# A nanobody against a thioredoxin domain

We start with a nanobody sitting on a thioredoxin domain-containing protein, with all three of its binding loops, the CDRs, in contact.

Here is the target: MVGVKVIGNDSEFQPELTSAGSRLAVVKFTMAGCRPCVRISPAFNMLSNKYPHVVFLEVDVHVCQATAAANNISATPTFLFFRNKVRIDQYQGADASGLEEKIKQHFKKNYYCFHCLTLILLTKLT

And here is the starting binder: QVQLVESGGGLVQAGGSLRLSCAASESLSDDSAMGWFRQAPGPEREFVATIFTFNDATYYRNSVKGRFTISRDNAKNTVYLQMNNMKPEDTAVYYCAASRDGYGYKAENYDYWGQGTQVTVSS

Predicted structure:
């Protein structure tokens, strides 16, 4: 069972973000020789199973150099958060608890924003 | 401050081989990368190869894959670049570099640099 989608080249990234749509997409920018990247990898896989409605992607910065450059990646691991193809947050670090708190924040934030939109529509009805 | 000292540059005929060495003045942490960049006439240093101290993982510029091999001797704090089947387009000043945090393909991520050694490949 594979919850993390590995992006194989630069042409695959944008289609995967499009496919994620309004779902939260968490993108790990990584490389093979990065000890913190290797250390957090099991937790990233576990999170992909814990949040099956969140899209988890992995991008190797040397394999996908144009993608890494376009997203201004200067260190690994870096986690970018997308919704509707828009970058909404980032997390630099190898702490699994910190990463999960970011996931929870944007999961709750999406629910909260939907609720706020509903309230706005109600107040505009005459 | 880490000092990097390159050696092994010189003139070589096309198809020939050359081995560069880079000695570091002290051990780098397990989270470090060491690598080689090169600069032909022009403003930009281009990535050639890197090796990570954590697991000896390597990355290469596509144009040198299969021809160049980066390796290191941890006991000597030394990194090597074996350059085989050399081409005139490999002519450049080669720089050894080290990064404390392991991000390894952009020059701006390297904290320490050698003074460079000239490599010239005649046709």
């Amino acid at each position: 069972m594979v919850g993390v989608k590995v992006i194989g080249n630069d042409s695959e990234f944008q289609p995967e973000l499009t496919s994620a749509g309004s779902r939260l997409a968490v993108v790990k920018f990584t490389m093979a020789g990065c000890r913190p990247c290797v250390r957090i990898s099991p937790a990233f896989n576990m999170l992909s199973n814990k949040y099956p409605h969140v899209v988890f992607l992995e991008v190797d910065v040397h394999v996908c150099q144009a993608t890494a450059a376009a997203n201004n990646i200067s260190a690994t691991p870096t986690f970018l958060f997308f919704r509707n193809k828009v970058r909404i947050d980032q997390y630099q670090g190898a702490d699994a608890s910190g990463l999960e708190e970011k996931i929870k924040q944007h999961f709750k934030k999406n629910y909260y924003c939907f609720h706020c939109l509903t309230l706005i529509l109600l107040t505009k009805l005459t | 401050q880490v000092q990097l000292v390159e050696s092994g540059g010189g003139l070589v005929q096309a198809g020939g081989s050359l081995r560069l060495s880079c000695a570091a003045s002290e051990s780098l942490s397990d989270d470090s990368a060491m690598g080689w960049f090169r600069q032909a006439p022009g403003p930009e240093r281009e990535f050639v190869a890197t090796i990570f101290t954590f697991n000896d993982a390597t990355y290469y510029r596509n144009s040198v894959k299969g021809r160049f091999t980066i390796s290191r001797d941890n006991a000597k704090n030394t990194v090597y670049l074996q350059m085989n089947n050399m081409k005139p387009e490999d002519t450049a000043v080669y720089y050894c570099a080290a990064s404390r945090d392991g991000y390894g393909y952009k020059a701006e991520n390297y904290d320490y640099w050698g003074q460079g050694t000239q490599v010239t490949v005649s046709s």

Every structure here is modeled, and every statement about binding is a prediction from those models rather than a measurement. Residues are numbered sequentially along each chain, without an antibody numbering scheme.

In CDR1, the binder's D30 and D31 form salt bridges with target R35, on a helix. CDR2 covers the loop just before that helix: F52 lies against target M31 and G33, N55 and A57 meet target A32, and F54 reaches over to target R35 and V38. Binder Y59 spans from that loop to target D60 and H62. In CDR3, Y103 and N109 engage the stretch around target S74, while Y105 rests on target V61 and H62.

Each variant is made from the best design so far, which we'll call the parent.

## CDR3 and the surface around target M31

We begin with Y103T. According to the prediction, this edit makes the binder better at holding the target, so it becomes the parent. The tyrosine lies against target M31, S74, A75 and T76 and hydrogen-bonds to the backbone of I73. Threonine only brushes M31, A75 and T76, and elsewhere binder D30 stops packing against target R35. The contacts don't explain the gain, though a smaller residue may let the loop settle more comfortably.

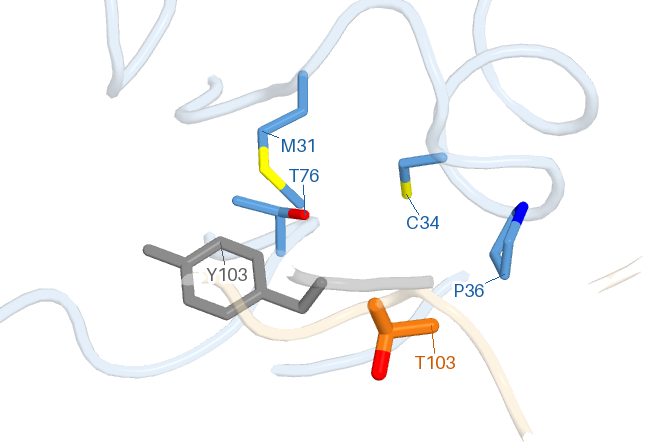
Y103T, with the old side chain in gray, the new one in orange, and target M31, C34, P36 and T76 in blue. Here and below, any dashes link polar atoms that lie close in one sampled model; the discussion ignores those that don't recur across predictions.

Next door, the G102R variant is one to drop: it is predicted to bind far worse. The glycine just grazes target M31 and G33, and with arginine there the binder has no reliable placement. Perhaps a long, charged side chain lacks room, or the loop needs glycine's flexibility.

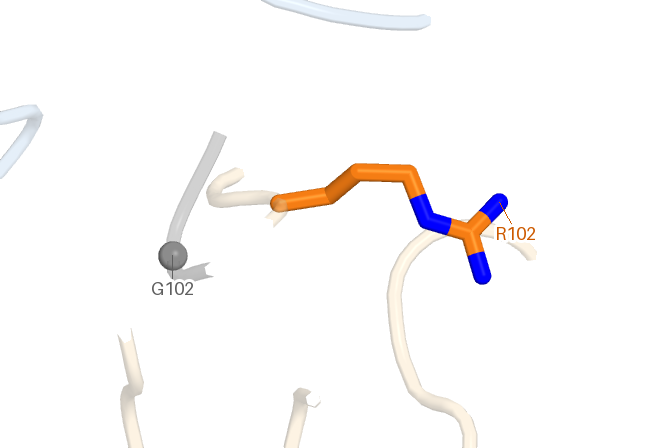
G102R, laid onto the parent's pose, with no target residue near enough to draw.

## CDR2 beside target D60 and H62

Bearing the Y59E substitution, the binder is expected to bind less strongly, and we keep the parent. There, the tyrosine packs against target M31, A32, D60 and H62, with hydrogen bonds to D60 and the backbone of A32. With glutamate, the binder's position becomes uncertain. Losing the ring probably hurts, and so might putting a negative charge beside target D60.

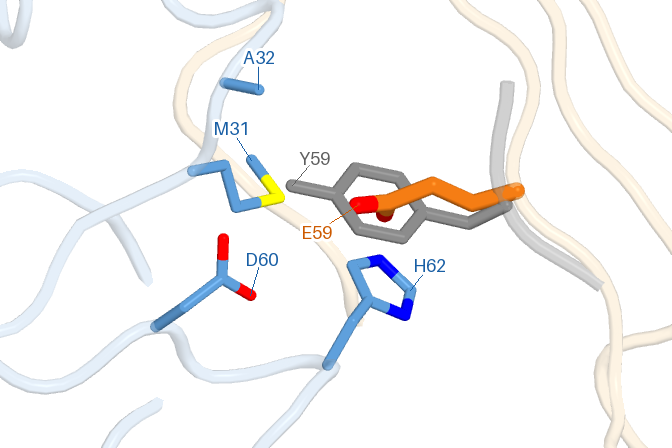
Y59E, laid onto the parent's pose, with target M31, A32, D60 and H62.

Next to the parent, the Y59T variant is also predicted to bind worse, and it is set aside. Again no dependable complex emerges. Threonine is neutral, so charge alone can't account for both results. It has a hydroxyl, but presumably lacks the reach and broad surface that let tyrosine bridge target A32 and D60.

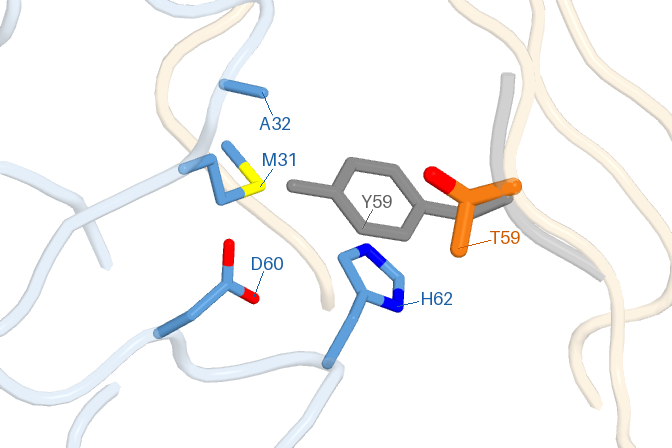
Y59T, laid onto the parent's pose, with target M31, A32, D60 and H62.

## Around the target's M31 to R35 segment

Now D31W and G102S come together. What they do, basically, is sharply reduce predicted binding, so neither is kept. In the parent, D31 packs against target R35 and pairs with its charge, while G102 lightly touches target M31 and G33. The variant can't be placed with confidence. Tryptophan cannot make that salt bridge, and serine may constrain the loop, but we can't apportion the blame.

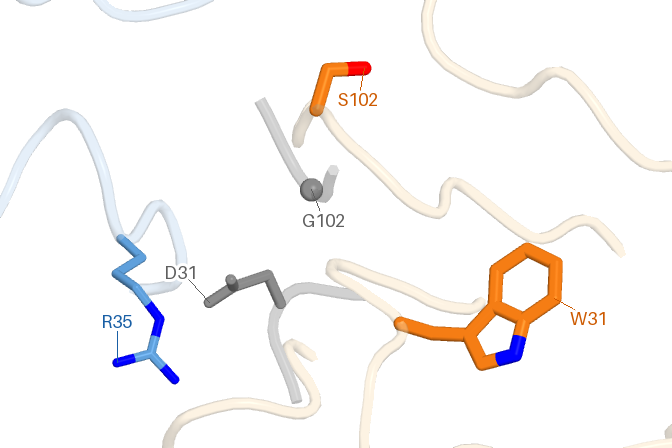
D31W and G102S, laid onto the parent's pose, with target R35.

According to the prediction, T103G makes the binder far worse at holding the target, so threonine stays. Its contact with target M31, A75 and T76 is slight, yet with glycine the model finds no convincing arrangement. A branched side chain restricts the backbone, so threonine may be helping to shape CDR3.

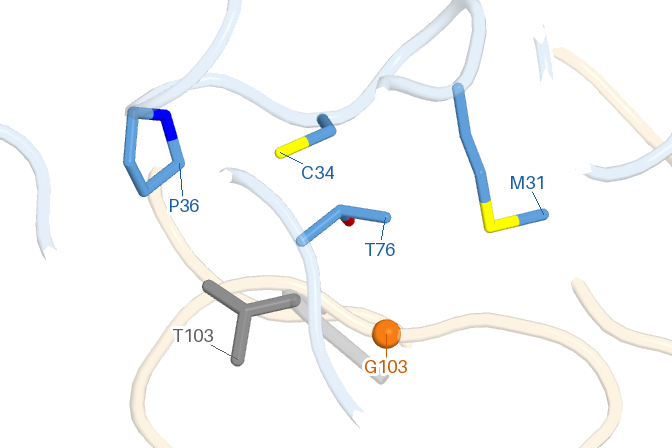
T103G, with target M31, C34, P36 and T76.

The T103P variant comes out about even: no predicted gain, no loss, and no change of parent. Proline packs against target M31 and C34, where threonine only skims the surface. Taking tyrosine, glycine and these two together, we can infer that this position suits a compact residue that limits backbone motion.

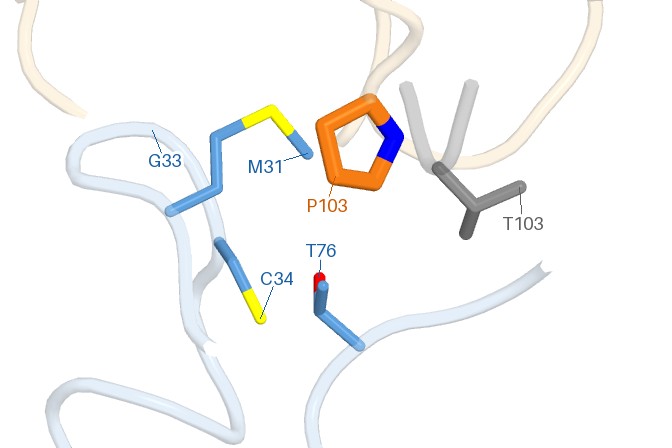
T103P, with the parent laid onto the new pose, beside target M31, G33, C34 and T76.

Bearing the F52I substitution, the binder is predicted to bind much less strongly, and the edit is discarded. Phenylalanine lies on target M31 and G33; isoleucine leaves the docking unresolved. Both are hydrophobic, so shape is the likely difference. A glycine in the target exposes backbone, which a flat ring can cover well.

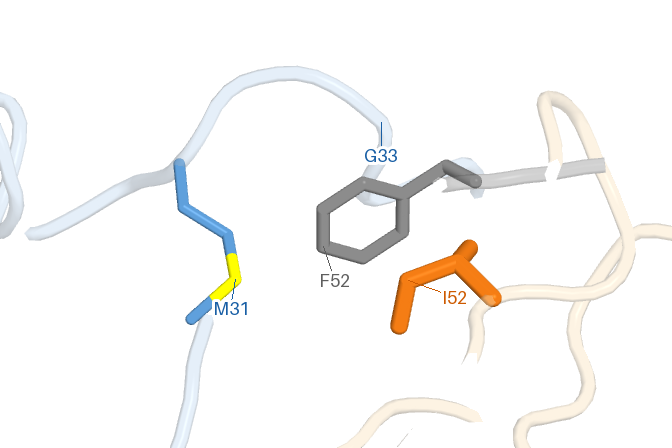
F52I, with target M31 and G33.

Next to the parent, the D30E variant is computed to bind better, and we carry it forward. Both aspartate and glutamate form a salt bridge with target R35, so the contacts offer no clear reason. Glutamate's extra methylene may let the charges meet with less strain.

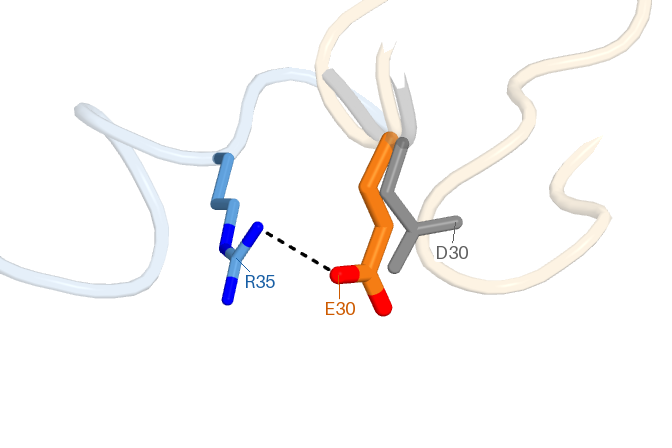
D30E, with target R35.

## The target's helix and its S74 loop

What F54I and N109L do together is greatly reduce predicted binding, and the parent stands. Binder F54 rests against R35 and V38 on the target's helix, and binder N109 hydrogen-bonds to the backbone of target S74. With both replaced, there is no trustworthy pose. Isoleucine lacks a ring to lay against arginine, and leucine's side chain cannot hydrogen-bond; either loss, or both, could be responsible.

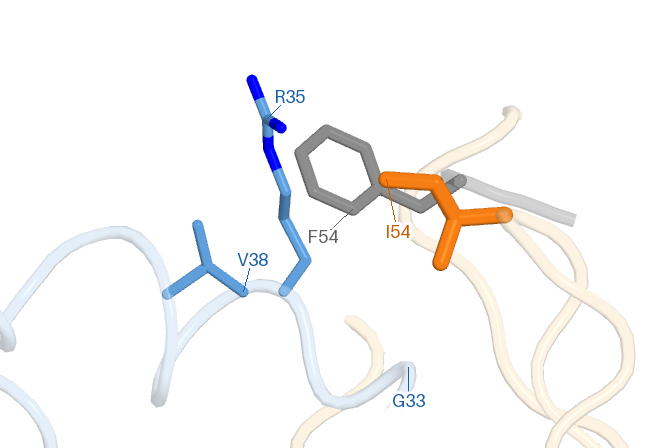
F54I, with target G33, R35 and V38.

According to the prediction, N109H makes the binder neither better nor worse at holding the target, so we retain asparagine. Histidine preserves the hydrogen bond to the backbone of target S74 and also packs against that residue. This suggests another polar side chain can serve here, with the extra packing adding little.

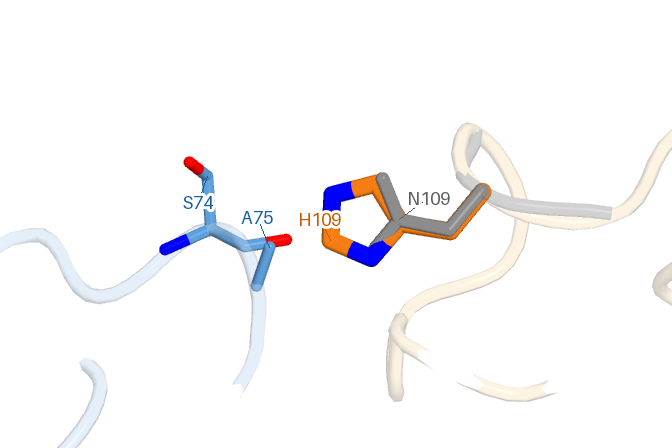
N109H, with target S74 and A75.

## The CDR1 and CDR2 face

The A57V variant is a keeper: it is predicted to bind far better and becomes the parent. Alanine touches target A32, while valine covers both A32 and G33, plausibly filling spare room against that loop.

The change spreads, too. Binder F52 gains contact with target C34, and binder Y105 gains hydrogen bonds to the backbones of target V61 and S74. Meanwhile Y105 loses its bond to the backbone of target I73, and binder T103 loses a backbone hydrogen bond to target T76. Some of the benefit may come from this resettling.

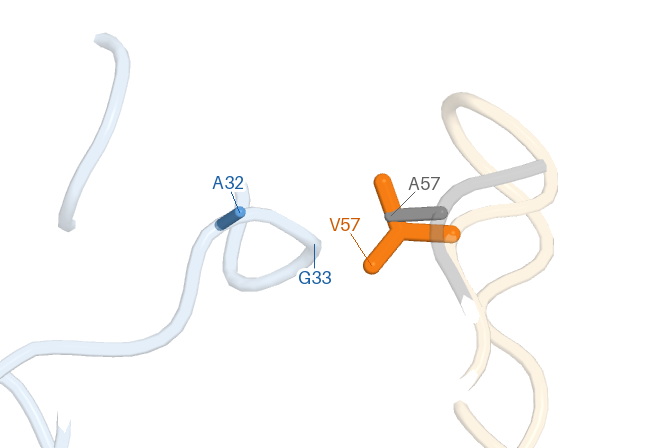
A57V, with target A32 and G33.

Bearing the D31P substitution, the binder is expected to bind far less strongly, so aspartate remains. D31 both lies against target R35 and forms a salt bridge with it, whereas the proline variant has no well-defined placement. Proline removes the charge and may also bend CDR1, so both could contribute.

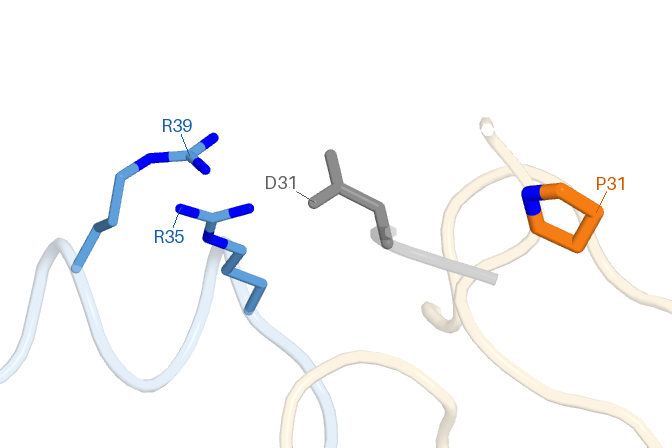
D31P, laid onto the parent's pose, with target R35 and R39.

Next to the parent, the Y59S variant is predicted to bind far worse, and we leave it behind. Serine touches and hydrogen-bonds to target H62, but tyrosine's contacts with target M31, A32 and D60 are gone. Binder N55 also loses its hydrogen bond to the backbone of target A32. As with glutamate and threonine, the likely trouble is that the replacement can't span this surface as tyrosine does.

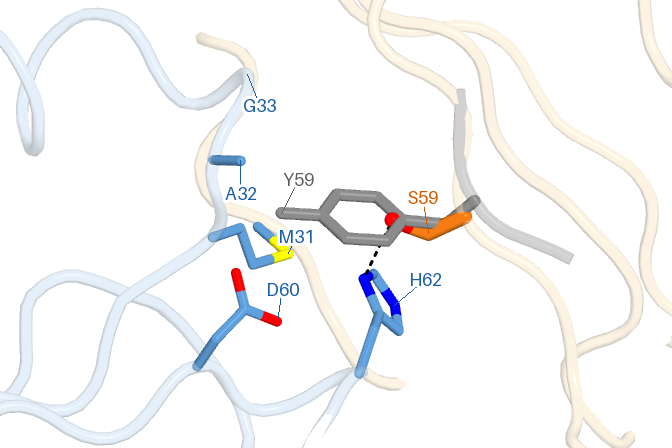
Y59S, with target M31, A32, G33, D60 and H62.

## CDR3 between target M31 and S74

What G104L does, basically, is cut predicted binding by a lot, so it isn't adopted. Glycine makes only glancing contact with target M31 and S74, and leucine packs against M31. But elsewhere packing is lost between binder D31 and target R35, binder F52 and target C34, and the binder's framework residue F47 and target H62. Leucine may be nudging the whole nanobody out of position.

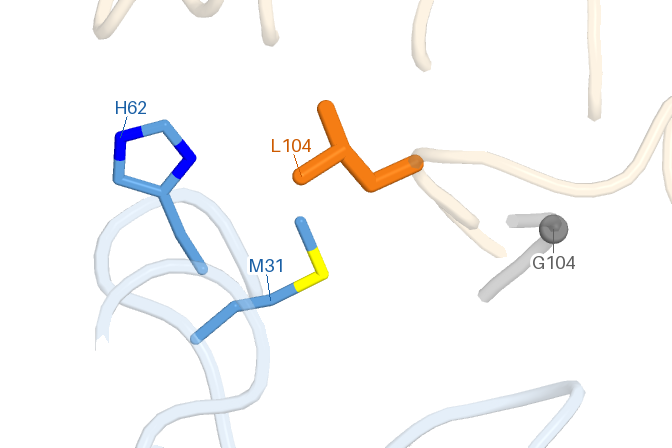
G104L, with the parent laid onto the new pose, beside target M31 and H62.

According to the prediction, S99D with G104K makes the binder better at holding the target, and both edits are carried forward. Binder position 99 has no consistent target contact before or after, and lysine, like glycine, only grazes target M31 and S74. Binder T103 regains its backbone hydrogen bond to target T76. In exchange, binder F52 leaves target C34, and binder Y105 and K106 lose hydrogen bonds to the backbones of target V61 and S74, respectively.

These contacts don't clearly explain the gain, and neither edit can take the credit alone. Flexible lysine may bend toward solvent where leucine presses into the interface.

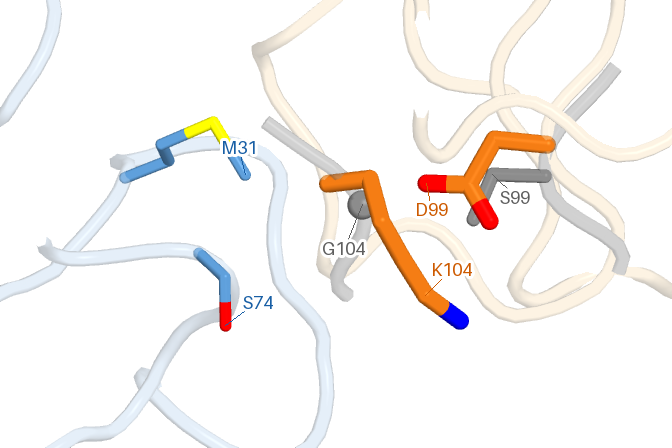
S99D and G104K, with target M31 and S74.

## The interface as a whole

The best design carries D30E, A57V, S99D, Y103T and G104K. It is predicted to bind far better than the starting nanobody, with a confidently modeled interface.

Here is its sequence: QVQLVESGGGLVQAGGSLRLSCAASESLSEDSAMGWFRQAPGPEREFVATIFTFNDVTYYRNSVKGRFTISRDNAKNTVYLQMNNMKPEDTAVYYCAADRDGTKYKAENYDYWGQGTQVTVSS

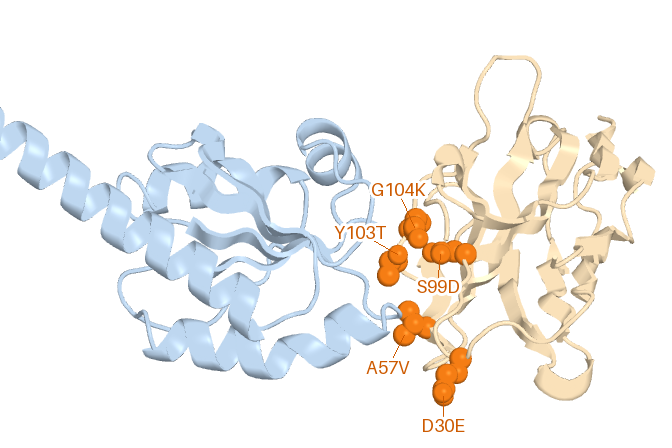
The whole final complex, with the target pale blue, the binder pale orange, and side chains that differ from the start as orange spheres.

So what does this target want from a binder? Facing target R35, the predictions favor acidic side chains: glutamate at binder position 30 and aspartate at 31. Over the target's M31 to G33 loop, they favor an aromatic ring at binder position 52, the modest hydrophobic bulk of valine at 57, and tyrosine at 59 to reach target D60 and H62. Binder F47, F54, N55 and Y105 also carry contacts, though no variant tests them individually.

In CDR3, the predictions favor glycine at 102, compact threonine or proline at 103, and a hydrogen-bonding asparagine or histidine at 109, along with D99 and K104 as a pair. In the best design, binder T103 sits against target P36 and T76 and bonds to T76 backbone to backbone.

They argue against replacing the rings at binder positions 52 and 59, giving up the acid at 31, or introducing arginine at 102, glycine at 103 or leucine at 104. And they caution against adding contact for its own sake, since a side chain that touches more of the target can still leave the whole interface with weaker predicted binding.